User: A tyrosine sits among leucines on a target helix, with a nanobody modelled against it. The target is an excisionase family DNA-binding protein from Nocardia.

Target sequence: MNDKQLYEVLLRLDAAPTISVDDFALLVGIGRSTAYAAIAAGEVPSVRVGRRVRVPSAWVQSQLHRDGRQSDSQSVDRS

Starting nanobody: QVKLQESGGGLVQPGESLTLSCAVSVRVSSLKASGWYRQAPGKQREMVASIFSNGITLYLDSVKGRFTVSRDNTKNTVKLQMNSLKPEDTAIYYCNAVVRSGGENYEYWGQGTQVTVSS

In silico complex, binder last:
């Protein structure tokens, strides 16, 4: 995991109405394939923008606040 | 344009605490991100702790649980509480802030404050 990547994703999360599935996966500390599976299972909302599947930023922000990740977002193996 | 001024650095013993403060020339609530980087001699500058406009924080793995970044809207500062300091925390600590203007993000840096943890 790269702290610079997380920093940039957090800036994008605040700036745009949707983020990529890759960005979502990085934020929650799961693999890309796991993220797509969760979307396919209906556990994670998605929208289509062209050929891309995207995750609504507002939903992601609500999940991060609900999980209490105000002070530490890097505990990926146990979250 | 945006000016950042660090304070609070110094020499401490291992296990002690320090609080760094960064005075910001704009409202801290208007920053998209702010926080602290550090650079030890001969090493690259690394992100230590960041706090984003939505309140989410990000920490370097080696400081998790020991350091806390926060914004103080009353004093208009960005703070870093450093507990359980170790010799490997010795570095120059720089305040950093990101401001969004005209659809672009602009990054600003302070001049740094020295933190030395004696061995």
């Amino acid at each position: 995991m790269n702290d610079k990547q997380l920093y940039e994703v957090l800036l994008r999360l605040d700036a745009a109405p949707t983020i990529s599935v890759d960005d979502f996966a990085l934020l929650v500390g799961i693999g890309r394939s796991t993220a797509y599976a969760a979307i396919a299972a209906g556990e994670v909302p998605s929208v289509r923008v062209g050929r891309r599947v995207r995750v609504p930023s507002a939903w992601v922000q609500s999940q991060l606040h609900r999980d209490g990740r105000q002070s530490d977002s890097q505990s990926v193996d146990r979250s | 344009q945006v000016k950042l001024q660090e304070s609070g650095g110094g020499l401490v013993q291992p296990g002690e605490s320090l609080t760094l403060s960064c005075a910001v020339s704009v409202r801290v609530s208007s920053l998209k991100a702010s926080g602290w980087y550090r650079q030890a001699p001969g090493k690259q500058r690394e992100m230590v702790a960041s706090i984003f406009s939505n309140g989410i924080t990000l920490y370097l793995d080696s400081v998790k649980g020991r350091f806390t970044v926060s914004r103080d809207n009353t004093k208009n500062t960005v703070k870093l509480q450093m507990n359980s300091l170790k010799p490997e925390d010795t570095a120059i600590y720089y305040c950093n802030a990101v401001v969004r203007s005209g659809g672009e993000n602009y990054e600003y840096w302070g001049q740094g404050t020295q933190v030395t943890v004696s061995s």

How do they meet?

Expert: Everything said here about structure and binding is computed, not measured. Numbering runs sequentially along each chain, not by an antibody scheme.

That tyrosine, the target's Y7, meets the binder's A33 in CDR1 and S50, F52 and L58 in CDR2. Nearby, the target's L6, L10 and L11 offer a hydrophobic surface, flanked by the acidic D3 and D14. Each trial mutates the running best, initially this starting design.

User: Trial 1 is L58S/N105R. The binder's L58 rests against the target's L6, Y7 and L10, while N105 in CDR3 grazes L11. What happens?

Expert: Computed binding drops sharply, and no reliable pose emerges. A small, polar serine probably leaves that hydrophobic patch uncovered, though the arginine may share the blame.

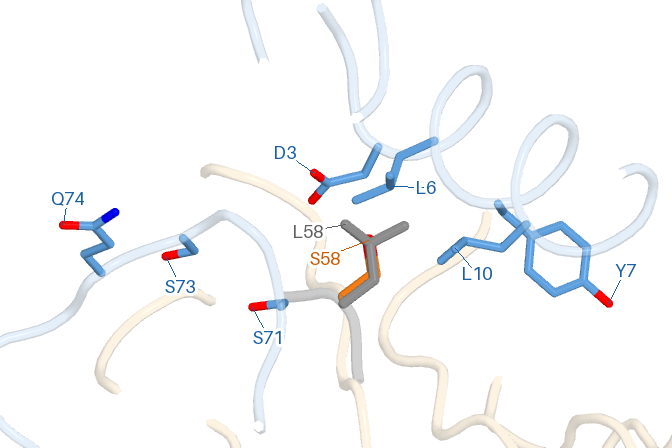
L58S near the target's L6, Y7 and L10, with the old side chain gray, the new one orange and target residues blue. These views use one predicted model apiece and draw its polar contacts as dashes; the text goes by what most predictions agree on, which may be fewer bonds.

User: Trial 2 is K32M/F52R. The binder's K32 forms a salt bridge with the target's D14, and F52 lies against Y7, L10 and L11.

Expert: It underperforms badly in silico, with no dependable placement. Methionine cannot pair with an acid, and arginine brings charge to a hydrophobic surface. Either could be responsible.

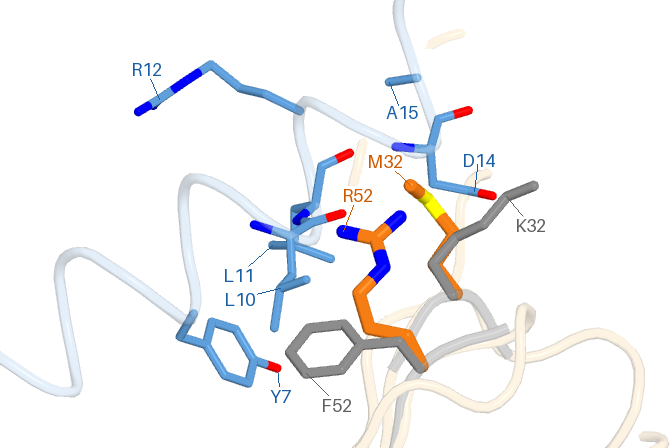
K32M/F52R laid onto the earlier pose, near the target's Y7, L10, L11 and D14.

User: Trial 3 is S50G, where the serine touches the target's Y7.

Expert: Computed binding falls steeply, and the pose becomes uncertain. This mutation stands alone, so the small side chain matters, perhaps by supporting Y7 or because glycine loosens the binder's strand.

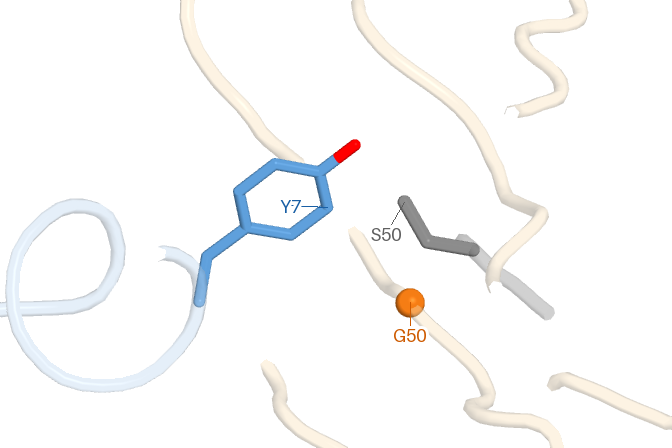
S50G beside the target's Y7.

User: What about trial 4, Y59H/V98T? The binder's Y59 brushes the target's D3, and V98 in CDR3 brushes Y7.

Expert: Computed binding holds level, so neither is kept. In a shifted pose, H59 grazes the target's S73 and T98 hydrogen-bonds to Y7. The binder's I56 gains contact with the target's H65, while N54 loses its backbone hydrogen bond there. Gains and losses may cancel.

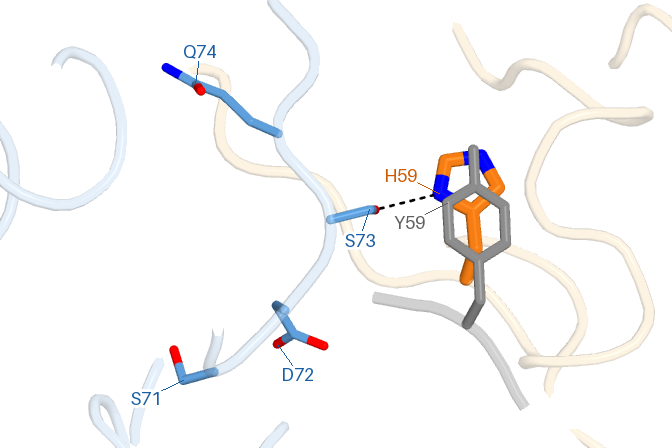
Y59H near the target's S71, D72, S73 and Q74.

User: Trial 5 is L58I, at the leucine covering the target's L6, Y7 and L10.

Expert: It matches the running best in silico and is not retained. The pose moves, and isoleucine holds L6 and Y7 but loses L10. A similar aliphatic side chain apparently suffices.

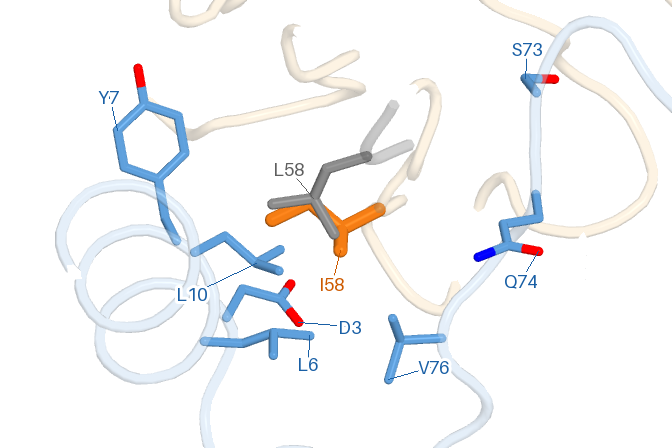
L58I with the target's D3, L6, Y7 and L10.

User: Trial 6, G55D/L58Y, changes that leucine along with a CDR2 glycine that skims the target's Q70.

Expert: The pair heavily underperforms in silico and yields no trustworthy pose. Tyrosine may be too bulky for the patch, or the loop may need glycine's flexibility.

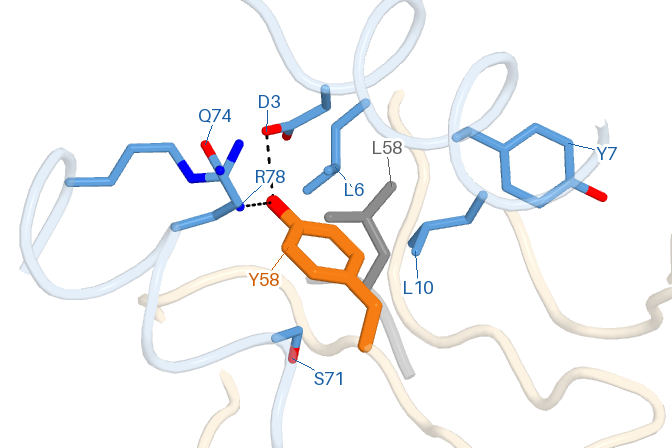
L58Y near the target's L6, Y7 and L10.

User: Trial 7 is A33Y/S50I/G55Q. The binder's A33 and S50 both touch the target's Y7, and G55 lies close to Q70.

Expert: Computed binding goes far down, without a settled pose. Larger side chains at 33 and 50 plausibly crowd Y7, although the glycine change cannot be separated from them.

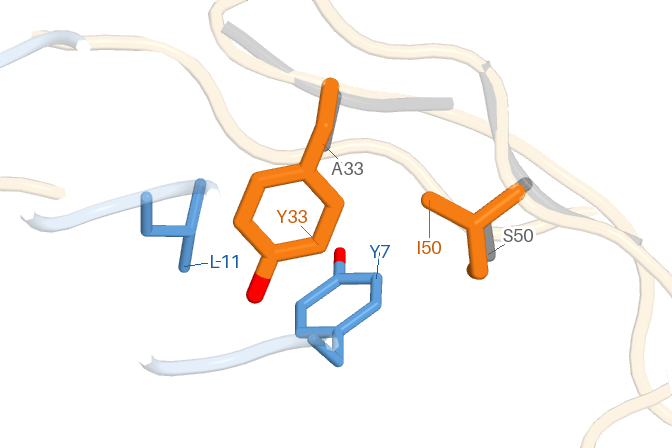
A33Y/S50I laid onto the earlier pose, beside the target's Y7 and L11.

User: And trial 8, V98I, at the valine lightly touching the target's Y7?

Expert: It underperforms in silico, and its placement is unreliable. Threonine, about valine's size, is tolerated in trial 4, so the extra carbon may not fit.

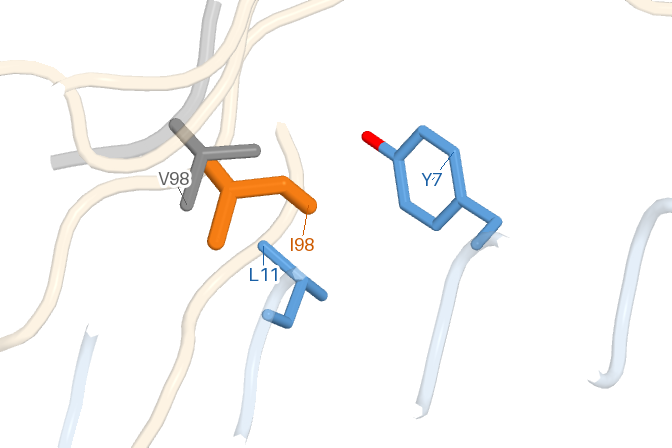
V98I near the target's Y7 and L11.

User: Trial 9 is R100A. This CDR3 arginine only just reaches the target's A15.

Expert: Computed binding is essentially unchanged, so the starting design remains the running best. Alanine makes no lasting contact, and the pose shifts to bring the binder's N54 against the target's D14. The arginine seems to contribute little.

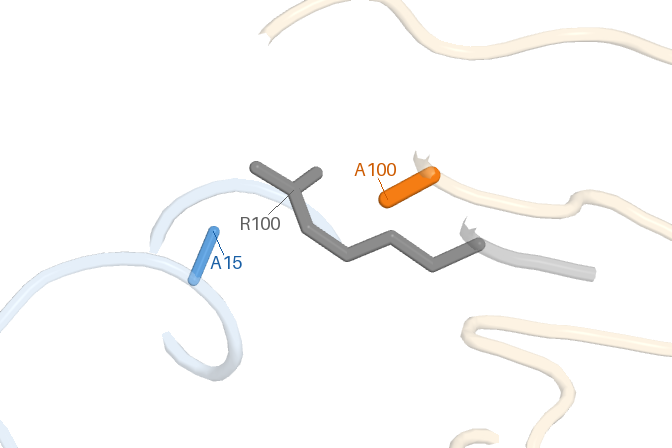
R100A near the target's A15.

User: Trial 10 is S53R/L58M/Y59H. The binder's S53 in CDR2 hydrogen-bonds to the target's D14, L58 covers L6, Y7 and L10, and Y59 brushes D3.

Expert: This outperforms the running best in silico, and all three mutations carry forward. R53 lies against D14 and forms a salt bridge with it. M58 keeps leucine's contacts and adds D3, while H59 has no consistent partner. As the pose adjusts, the binder's N54 meets the target's Q61, and framework M47 leaves D3. Charge pairing and methionine's longer reach are both plausible causes, but neither is isolated.

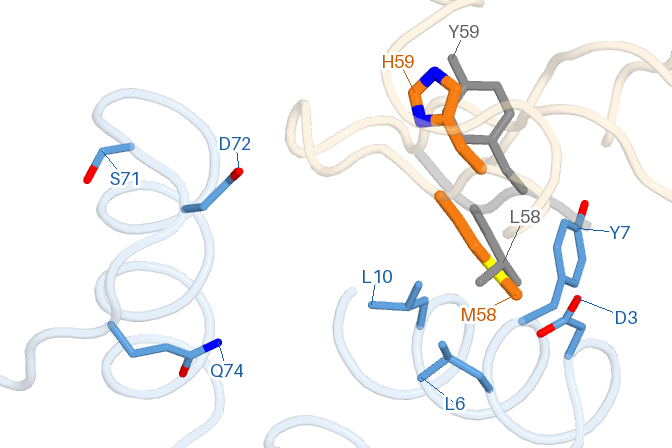
L58M/Y59H near the target's D3, L6, Y7, L10 and D72.

User: Trial 11 is G55P. The glycine now skims the target's H65.

Expert: Computed binding goes down. The pose shifts, and proline finds no stable contact. So slight a lost contact explains little; proline's rigid backbone may distort the CDR2 turn.

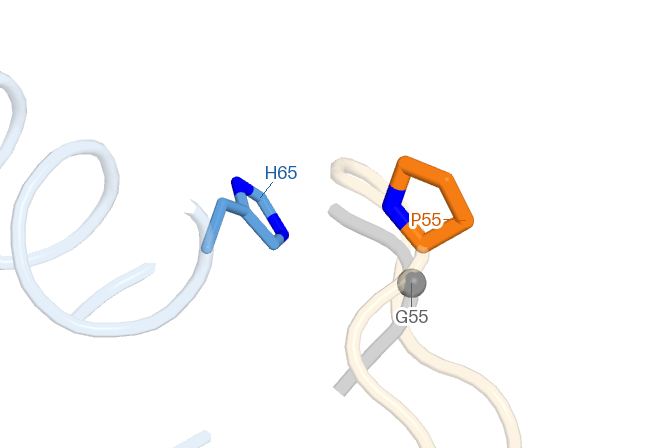
G55P near the target's H65.

User: Trial 12 is A33T, where alanine now sits lightly against the target's Y7 and L11.

Expert: By a wide margin, it underperforms in silico, leaving no credible pose. Even a modestly larger, branched side chain seems too much here, which fits the result with tyrosine in trial 7.

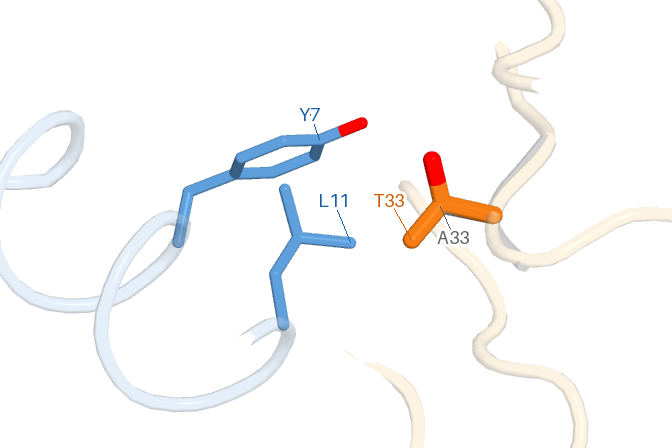
A33T laid onto the earlier pose, beside the target's Y7 and L11.

User: Trial 13 is I56Y/Y106K. The binder's I56 in CDR2 contacts the target's L10, L64 and H65, while Y106 in CDR3 has no regular contact.

Expert: Computed binding goes up, and both mutations join the running best. Y56 rests on L10 and L64 but no longer H65, and in the shifted pose the binder's N54 hydrogen-bonds to the target's Q61. The broad ring may suit those leucines. K106 makes no steady contact either, but an indirect contribution remains possible.

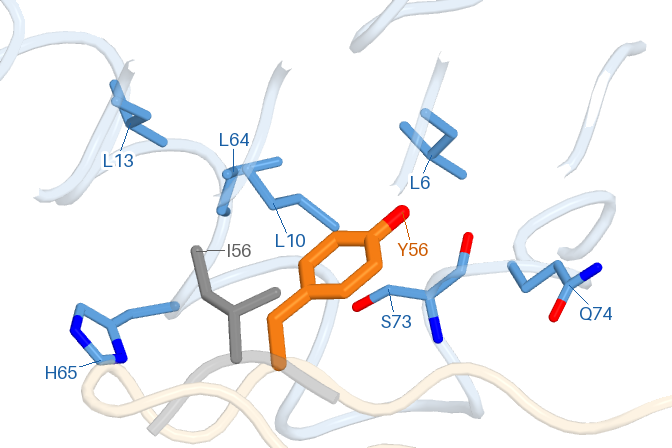
I56Y with the target's L10, L64 and H65.

User: Trial 14 is K32R, at the lysine salt-bridged to the target's D14.

Expert: Arginine outperforms lysine in silico and is carried forward. With a shift in pose, R32 keeps the salt bridge, hydrogen-bonds to the backbone of D14, and lies against D14 and A15. Its broad guanidinium group probably engages side chain and backbone together more easily than lysine's amine can.

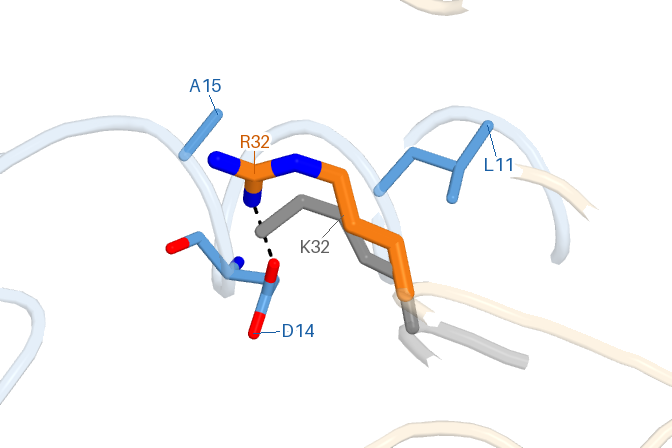
K32R with the target's L11, D14 and A15.

User: Trial 15 is S50P/T57P/R100Y. The binder's S50 touches the target's Y7, T57 in CDR2 grazes S71 and D72, and R100 grazes A15.

Expert: There is a large fall in computed binding. P50 still touches Y7, P57 brushes Q74, and Y100 has no steady partner. The pose shifts: the binder's M47 reaches Y7, but A33 loses it and N54 separates from Q61. The prolines may deform CDR2, though no mutation is isolated.

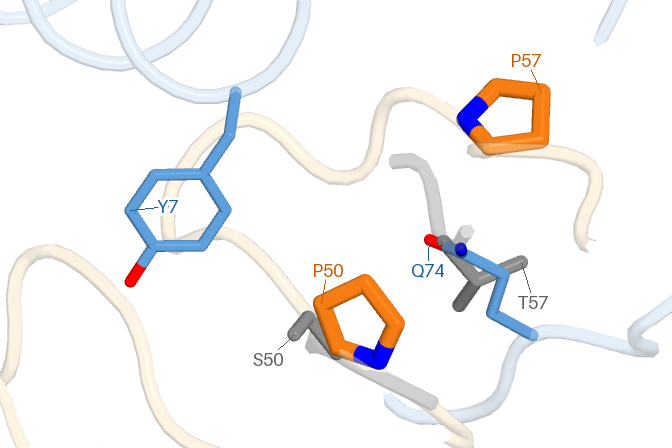
S50P/T57P with the old binder laid onto the new pose, near the target's Y7 and Q74.

User: Trial 16 is M58I/S101R. The binder's M58 spans the target's D3, L6, Y7 and L10, and S101 in CDR3 has no lasting contact.

Expert: The variant ties the running best in silico, so neither mutation stays. I58 touches the same residues, R101 finds no partner, and a pose shift brings the binder's M47 onto Y7. As in trial 5, isoleucine appears to serve here.

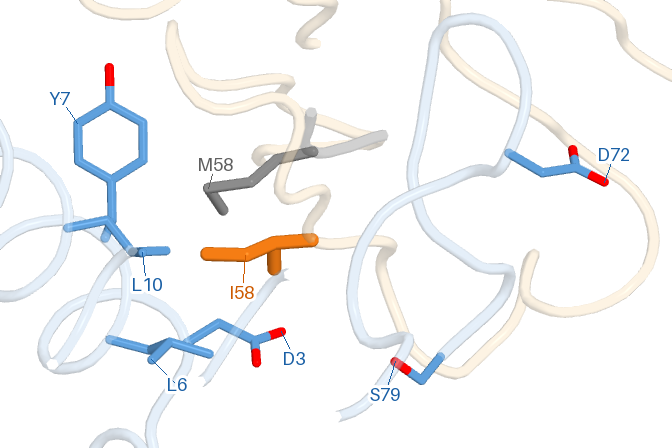
M58I with the target's D3, L6, Y7 and L10.

User: Trial 17 is F52L/N54D. The binder's F52 covers the target's Y7, L10 and L11, and N54 touches and hydrogen-bonds to Q61.

Expert: It strongly underperforms in silico, with no convincing pose. Leucine may cover too little of the helix, or aspartate may be unwelcome near Q61 and the acidic D14.

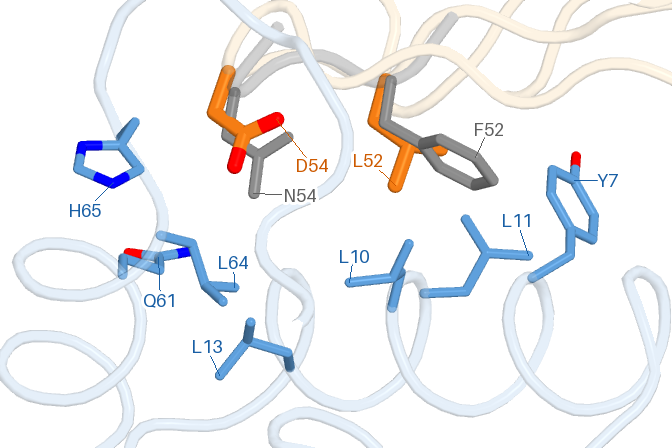
F52L/N54D near the target's Y7, L10, L11 and Q61.

User: Which design is best overall?

Expert: The one from trial 14, carrying K32R/S53R/I56Y/L58M/Y59H/Y106K. Its computed binding is far above the start's, though the predicted interface is only moderately confident. In that model, Y56 rests mainly on the target's L10, while the backbone of H59 hydrogen-bonds to the target's D72, which framework K64 also touches.

Final nanobody: QVKLQESGGGLVQPGESLTLSCAVSVRVSSLRASGWYRQAPGKQREMVASIFRNGYTMHLDSVKGRFTVSRDNTKNTVKLQMNSLKPEDTAIYYCNAVVRSGGENKEYWGQGTQVTVSS

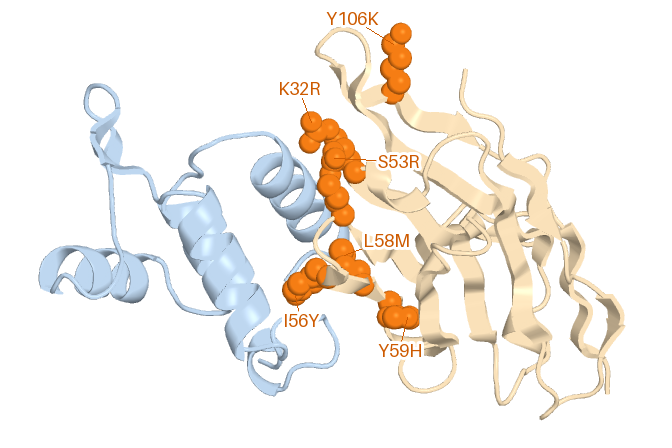
The whole final complex, with the target pale blue, the binder pale orange and side chains that differ from the start as orange spheres.

User: What does this target want from a binder?

Expert: The predictions favor hydrophobic cover for the target's L6, Y7, L10 and L11: phenylalanine at binder position 52 and methionine, leucine or isoleucine at 58. Tyrosine at 56 and an N54 hydrogen bond to the target's Q61 accompany that core. At the target's D14 they favor positive charge, most clearly arginine at 32, with arginine at 53 supported only in combination.

Around the target's Y7, they favor a close fit from alanine at 33, serine at 50 and a valine-sized residue at 98. They disfavor enlarging 33 or 98, glycine at 50 and proline at 55. Replacing F52, or putting serine or tyrosine at 58, also looks risky, although those changes only appear alongside others.